# A nanobody against ribonuclease P protein subunit p14

On ribonuclease P protein subunit p14 from Thunnus, a helix and a nearby strand, joined by a loop, present nonpolar side chains alongside backbone groups available for hydrogen bonding. A nanobody covers this surface. All structures and outcomes described here are computed, and none is measured.

Target sequence: MKPVDQKEEPAVYQRVVLKNASPYNYMKVCLVLEDESTRLTAVELKQFIITGLKSLYGEVGAALPFDLLKYNEDTFTALLRVYSKGLVKLWSSLTLLGSYQNQACAFRVLQVSPFLLALTGDSRELQLD

Starting nanobody: QVQLQESGGGLVQAGGSLRLSCAAAGRTSDLLATGWFRQAPGKEREFVGTMFLILNIPYYADSVKGRFIISRDNAKNTVYLQMNSLKPEDTAVYYCAASLFSTVLESWYKYWGQGTQVTVSS

Here is the predicted structure of the unmutated complex.
């Protein structure tokens, strides 16, 4: 009989504590377009990413929740938030996206962390006005 | 600049295994993906699989899922392709390639090795 099974949290496992605090993952990404004169708003970027999720995982993928927390329209750099269980789906969708409005593009996924504050160096860049 | 060197190719019987290595040298810190493409005689080069270096997760073409395993040794800047349950259809020149982008799309892979021949006999 292992003490871990009996001494650790019961099968109920404090679901109140975890419900609102389901672990997130944060992704710092950059979209690179062949024609840098193209403008892309935050709404358009989010929709573009949803098309990748839909292409790879169908309508269920299109419904995968994620947030665009910050976006720099001049550099196409974005900070995304997603539940940890959806991270691989979101990442995979970015790796397959290669065309936006008939021009070649690719994402760079620069950093991933379960903690927003772990992006302090990147956060300072994103926070500078 | 990044230089890629493949090794480990050769002749193997159907059902057998081979392990390819891709050693990267030079300015490797900006790479975001390192992976494998292959070209059979008379066919277009096709994606096999890649390792995405930030999350350290692999992605595979459907034709090789479950048979091929990509792994990585960060200390040696080396990515491996373990090829199991080989079929004659796997016969091709295998290329290591690396990208500054998080993508499976061949056109965004800037750095390429010379290729190593894998021949699977029946």
């Amino acid at each position: 009989m292992k003490p871990v099974d009996q001494k650790e949290e019961p099968a109920v496992y404090q679901r109140v504590v975890l419900k609102n605090a389901s672990p997130y993952n944060y992704m710092k990404v950059c979209l690179v377009l062949e024609d840098e004169s193209t403008r892309l708003t935050a709404v358009e970027l989010k929709q573009f990413i949803i098309t990748g999720l839909k292409s790879l995982y169908g309508e269920v993928g299109a419904a995968l929740p994620f947030d665009l927390l910050k976006y720099n329209e001049d550099t196409f750099t974005a900070l995304l938030r997603v539940y940890s269980k959806g991270l691989v789906k979101l990442w995979s969708s970015l790796t397959l996206l290669g065309s936006y409005q008939n021009q070649a593009c690719a994402f760079r996924v620069l950093q991933v962390s379960p903690f927003l504050l772990a992006l302090t160096g990147d956060s300072r860049e994103l926070q500078l006005d | 600049q990044v230089q890629l060197q493949e090794s480990g190719g050769g002749l193997v019987q159907a059902g057998g295994s081979l392990r390819l290595s891709c050693a990267a040298a030079g300015r490797t810190s900006d790479l975001l993906a390192t992976g494998w493409f292959r070209q059979a005689p008379g066919k277009e080069r096709e994606f096999v699989g890649t390792m995405f270096l930030i999350l350290n997760i692999p992605y595979y073409a459907d034709s090789v899922k479950g048979r091929f395993i990509i792994s990585r040794d960060n200390a040696k800047n080396t990515v491996y392709l373990q090829m199991n349950s080989l079929k004659p259809e796997d016969t091709a020149v295998y290329y290591c390639a690396a990208s500054l982008f998080s993508t499976v799309l061949e056109s965004w892979y800037k750095y390429w090795g010379q290729g190593t021949q894998v021949t699977v006999s029946s």

Numbering is sequential along each chain, following no antibody scheme. The binder's CDR2 lies against target Leu87, Trp91, Thr95 and Leu96 in the helix. CDR3 spans helix and strand, while CDR1 touches target Arg108. Each round mutates the reference, the best design so far, and is compared with it.

## Round 1: Thr103Asn

Thr103Asn is predicted to be strongly detrimental. Binder Thr103 hydrogen-bonds to the backbone of target Thr95, whereas the variant cannot be placed reliably. The longer amide may fit poorly between helix and strand.

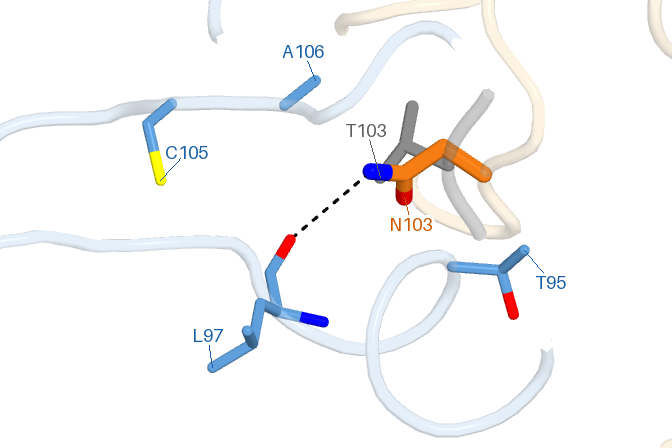
Thr103Asn near target Thr95 and Ala106, with the old side chain gray, the new one orange and target residues blue. Here and below, any dashes link polar atoms that lie close in one sampled model; a bond that most other predictions lack is treated as absent in the text.

## Round 2: Phe52Lys

Prediction places Phe52Lys far below the reference. Binder Phe52 rests against target Trp91 and Thr95; with lysine, no dependable binding mode emerges. Burying a charge on this patch is probably costly.

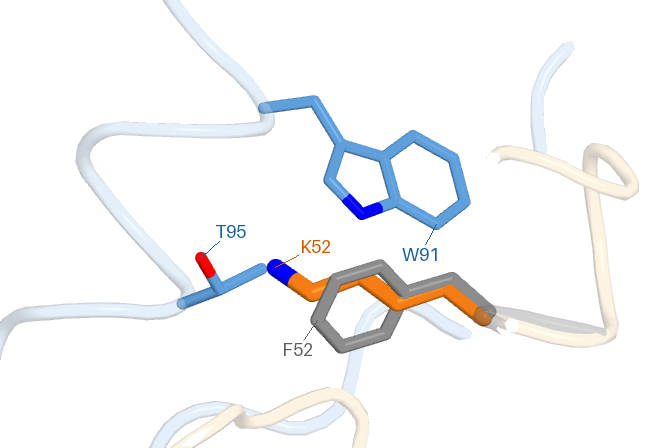
Phe52Lys, overlaid on the reference pose, beside target Trp91 and Thr95.

## Round 3: Val104Asp

Val104Asp brings a large predicted loss in complex formation. Binder Val104 shares a backbone hydrogen bond with target Thr95 and contacts target Leu96. The variant's placement is uncertain, plausibly because a carboxylate sheds water beside leucine without compensation.

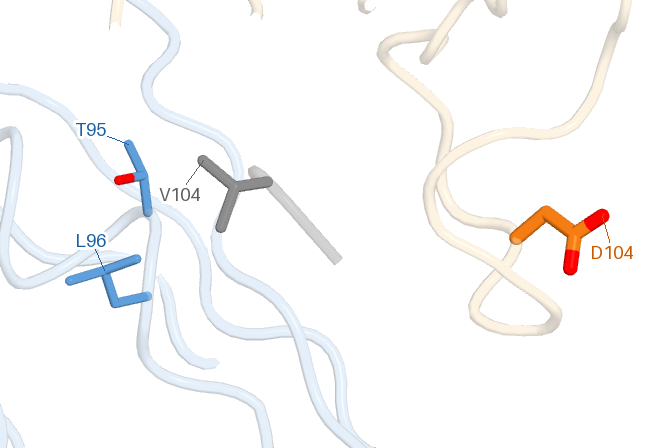
Val104Asp, overlaid on the reference pose, beside target Thr95 and Leu96.

## Round 4: Thr103Ser/Leu105Ile

For Thr103Ser/Leu105Ile, predicted binding is lower. Serine loses the hydrogen bond to target Thr95 and only grazes that residue and Ala106, while isoleucine keeps leucine's contact with target Gly98. CDR2 also loses some packing. Neither mutation can be blamed alone.

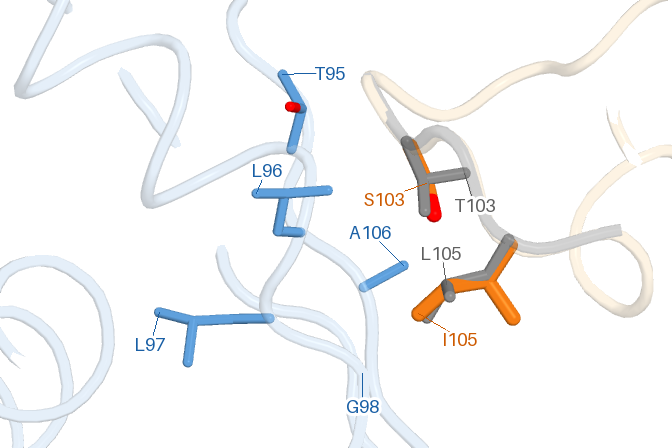
Thr103Ser/Leu105Ile with target Thr95, Gly98 and Ala106.

## Round 5: Ser102Thr/Leu105Phe

Applied to this binder, Ser102Thr/Leu105Phe is predicted to benefit binding. Threonine keeps serine's hydrogen bonds to the backbone of target Phe107 and Val109, and trades contact with target Arg108 for Trp91. Phenylalanine reaches target Leu96 as well as Gly98. Binder Thr103 exchanges its hydrogen bond for packing against target Ala106.

Added nonpolar contact may explain the gain, though the credit cannot be divided. Both mutations enter the reference.

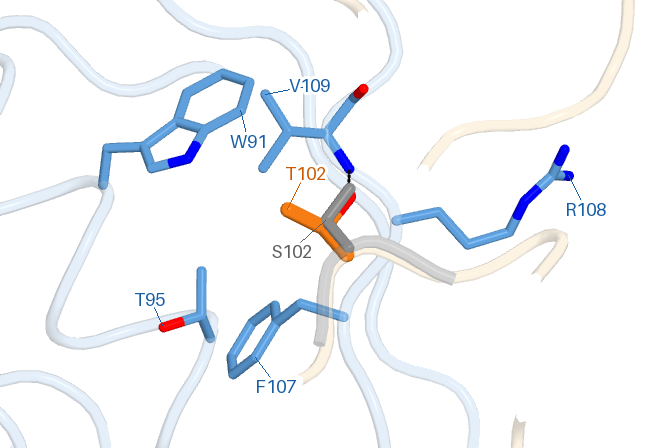
Ser102Thr with target Trp91, Phe107 and Val109.

## Round 6: Leu32Ile/Val104Tyr

The computed verdict on Leu32Ile/Val104Tyr is strongly detrimental. Isoleucine still touches target Arg108. Tyrosine lies against target Thr95 but lacks valine's backbone hydrogen bond, and both it and binder Tyr59 are out of contact with target Leu96. The ring may be too bulky, although either mutation could cause the loss.

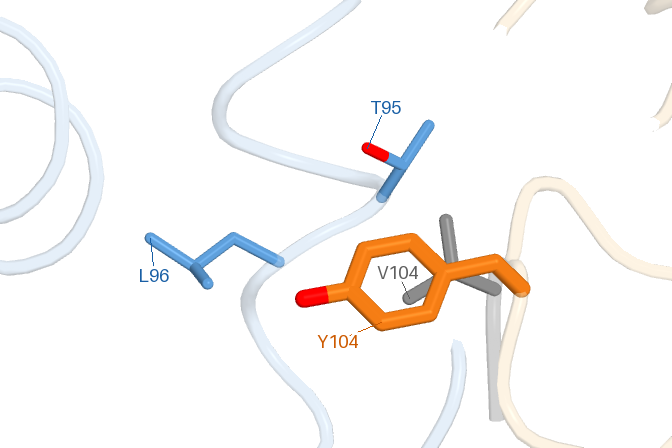
Val104Tyr with target Thr95 and Leu96.

## Round 7: Leu100Phe/Thr103Asp

Modelling puts Leu100Phe/Thr103Asp far below the reference. Beforehand, the backbone of binder Leu100 hydrogen-bonds to target Arg108, and binder Thr103 meets target Ala106. The variant has no reliable pose, perhaps because aspartate brings charge into a snug site.

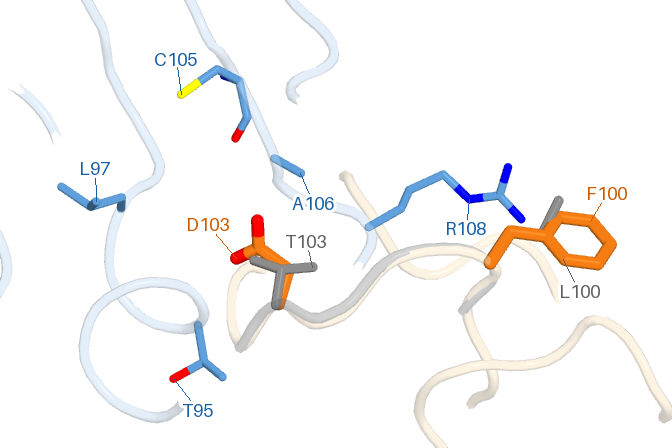
Leu100Phe/Thr103Asp, overlaid on the reference pose, near target Thr95, Ala106 and Arg108.

## Round 8: Leu55Gln/Leu100Phe

Leu55Gln/Leu100Phe makes essentially no difference to predicted complex formation, and the reference stands. Glutamine keeps contact with target Trp91 and Val112 but loses Leu87. Phenylalanine preserves the bond to target Arg108, as suits an interaction made by the binder's backbone. This tolerance points to Thr103Asp as the likelier problem in round 7.

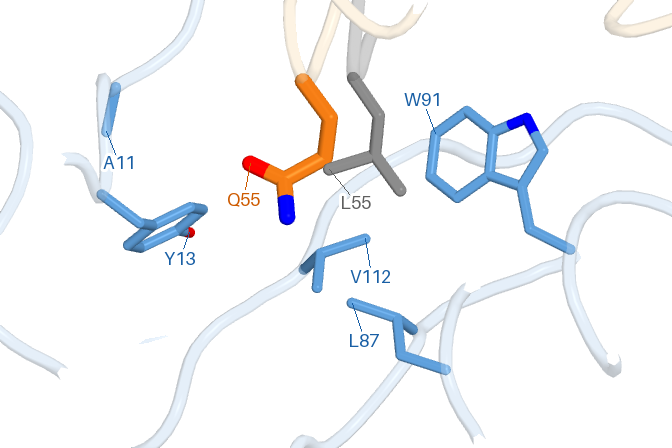
Leu55Gln with target Leu87, Trp91 and Val112.

## Round 9: Tyr59His

For Tyr59His, predicted binding is higher, and the mutation joins the reference. Both rings lie against target Leu96, so the contacts do not explain the gain.

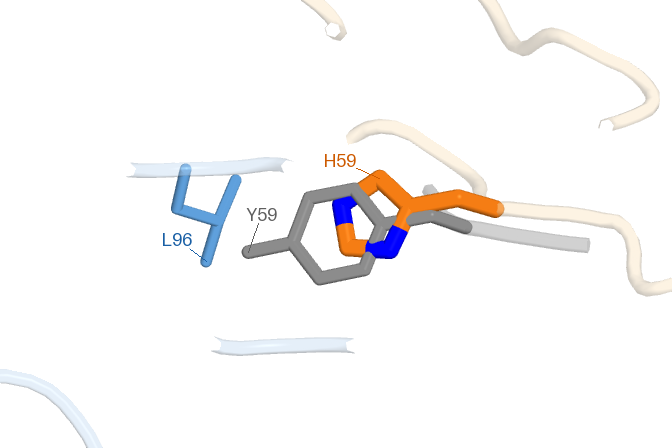
Tyr59His beside target Leu96.

## Round 10: Leu32Ile

On its own, Leu32Ile is predicted to harm binding severely. Contact with target Arg108 persists, binder Asp30 gains a backbone hydrogen bond to that arginine, and binder Phe101 reaches target Phe107. These contacts leave the loss unexplained, but the result shows that round 6 cannot simply be blamed on Val104Tyr.

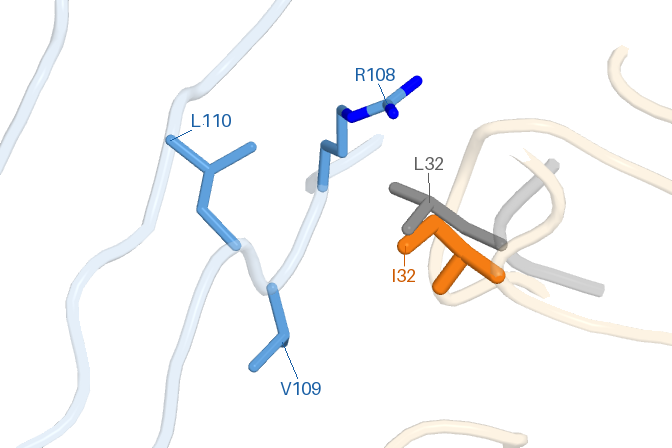
Leu32Ile with target Arg108, Val109 and Leu110.

## Round 11: Thr102Leu/Trp108Tyr

The Thr102Leu/Trp108Tyr variant is computed to be much worse, and its placement is unresolved. In the reference, binder Thr102 hydrogen-bonds to the strand, while binder Trp108 covers target Val32 and Ala104 through Ala106 and bonds to the backbone of target Cys105. Leucine lacks a hydroxyl and tyrosine has a smaller ring; either could undermine these contacts.

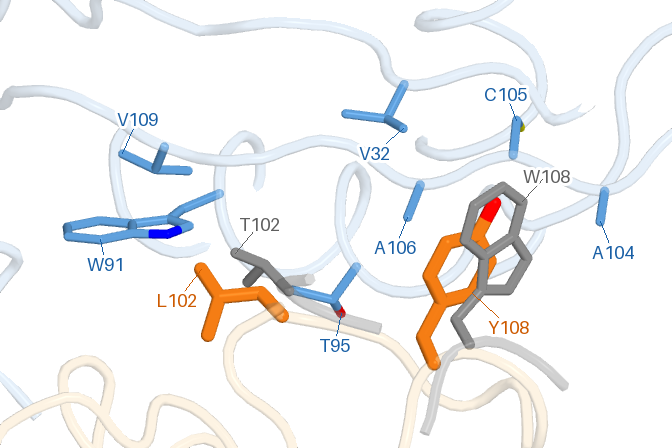
Thr102Leu/Trp108Tyr with target Val32, Trp91, Cys105 and Val109.

## Round 12: Phe101Tyr

Prediction places Phe101Tyr about level with the reference, which is retained. Either ring contacts target Val32, Ala106 and Arg108, suggesting that the hydroxyl adds little.

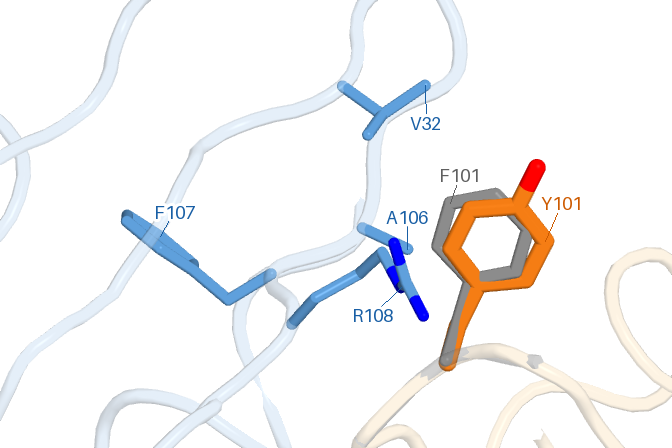
Phe101Tyr with target Val32, Ala106 and Arg108.

## Round 13: Leu32Met/Thr103Ile

The predicted consequence of Leu32Met/Thr103Ile is a large loss. The original residues touch target Arg108 and Ala106, respectively, but the variant yields no trustworthy complex. Both positions have already proved sensitive, so either mutation may be responsible.

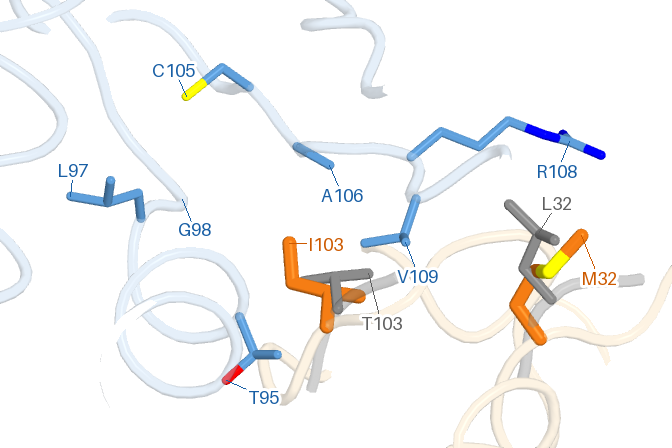
Leu32Met/Thr103Ile with target Thr95, Ala106 and Arg108.

## Round 14: Leu32Tyr

For Leu32Tyr, expected binding is far lower. Tyrosine extends beyond target Arg108 to Val109 and Leu110, and binder Val104 gains packing against target Thr95. The contacts offer no explanation: touching more of the target need not mean fitting it better.

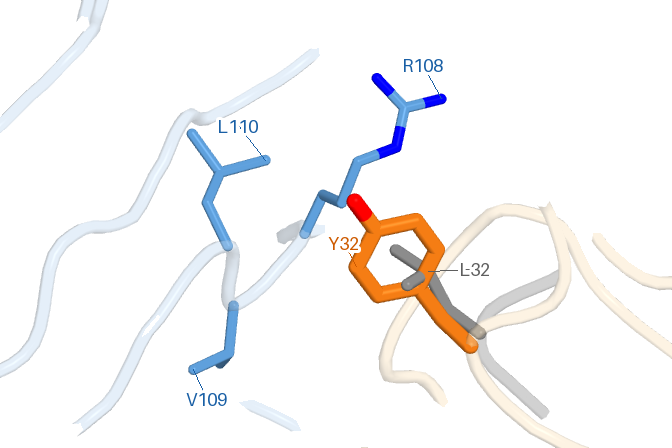
Leu32Tyr with target Arg108, Val109 and Leu110.

## Round 15: Phe101Gly

In this binder, Phe101Gly is predicted to be highly detrimental. Glycine removes the ring covering target Val32, Ala106 and Arg108, and no convincing pose remains. Lost packing and a more flexible loop are both plausible causes.

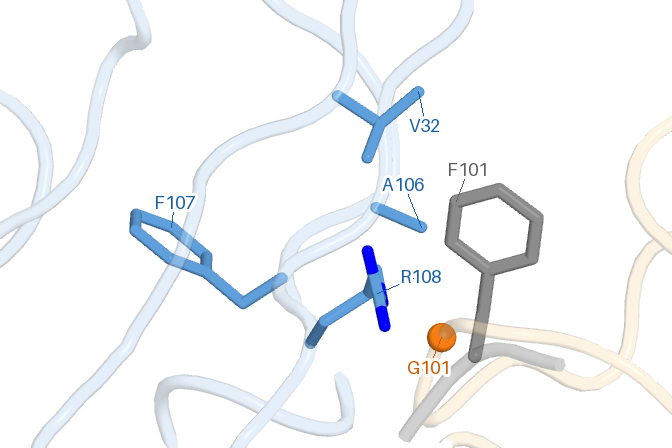
Phe101Gly with target Val32, Ala106 and Arg108.

## Round 16: Leu32Gln/Phe52Ile

Leu32Gln/Phe52Ile is computed to be beneficial and becomes the reference. Glutamine keeps contact with target Arg108, reaches target Val109 and hydrogen-bonds to its backbone. Isoleucine preserves packing against target Trp91 and Thr95.

Elsewhere, binder Ile57 gains target Val88, and binder His59 gains target Ser92 and Thr95. Binder Leu55 loses target Val112, and binder Thr102 loses its packing and bond with target Val109. The amide may suit the strand while the smaller isoleucine lets CDR2 settle onto the helix, but their effects are not separated.

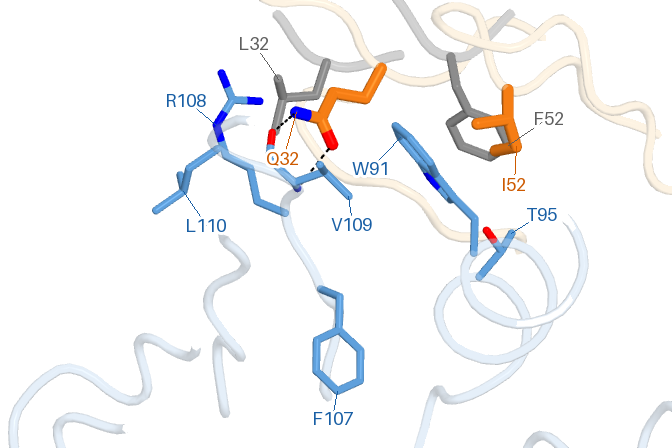
Leu32Gln/Phe52Ile with target Trp91, Thr95, Arg108 and Val109.

## The resulting design

The best design carries Leu32Gln/Phe52Ile/Tyr59His/Ser102Thr/Leu105Phe. It is predicted to bind far better than the starting nanobody, with a confidently modelled interface.

Final sequence: QVQLQESGGGLVQAGGSLRLSCAAAGRTSDLQATGWFRQAPGKEREFVGTMILILNIPHYADSVKGRFIISRDNAKNTVYLQMNSLKPEDTAVYYCAASLFTTVFESWYKYWGQGTQVTVSS

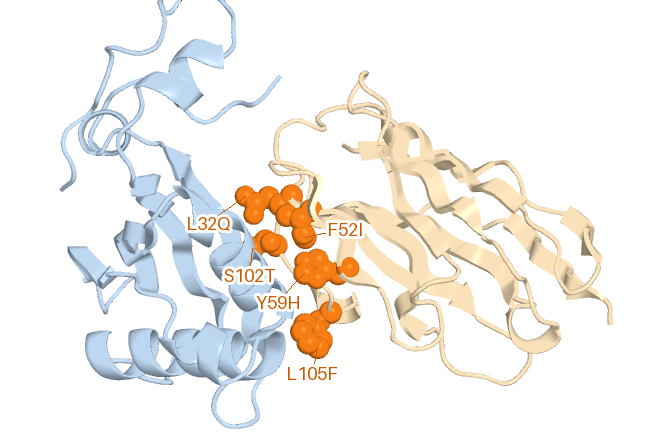
The whole final complex, with the target pale blue, the binder pale orange and side chains that differ from the start as orange spheres.

## What this target wants from a binder

Along the target's helix, the predictions favor nonpolar side chains at binder positions 52 and 104, here isoleucine and valine, and histidine over tyrosine at 59. Binder Thr102 and Phe105, favored as a pair, extend contact to target Trp91 and Leu96.

Along the strand, they favor hydrogen bonds to the target's backbone, supplied by binder Gln32, Thr102 and Trp108, together with an aromatic ring at binder position 101 and threonine at 103. The evidence for Gln32 and Trp108 comes only from paired mutations, as does the apparent tolerance at binder positions 55 and 100.

In the binder, the predictions disfavor lysine at 52, aspartate at 104, glycine at 101, and isoleucine or tyrosine at 32. Every tested variant that replaces Thr103 also fares worse, although only asparagine is tested alone.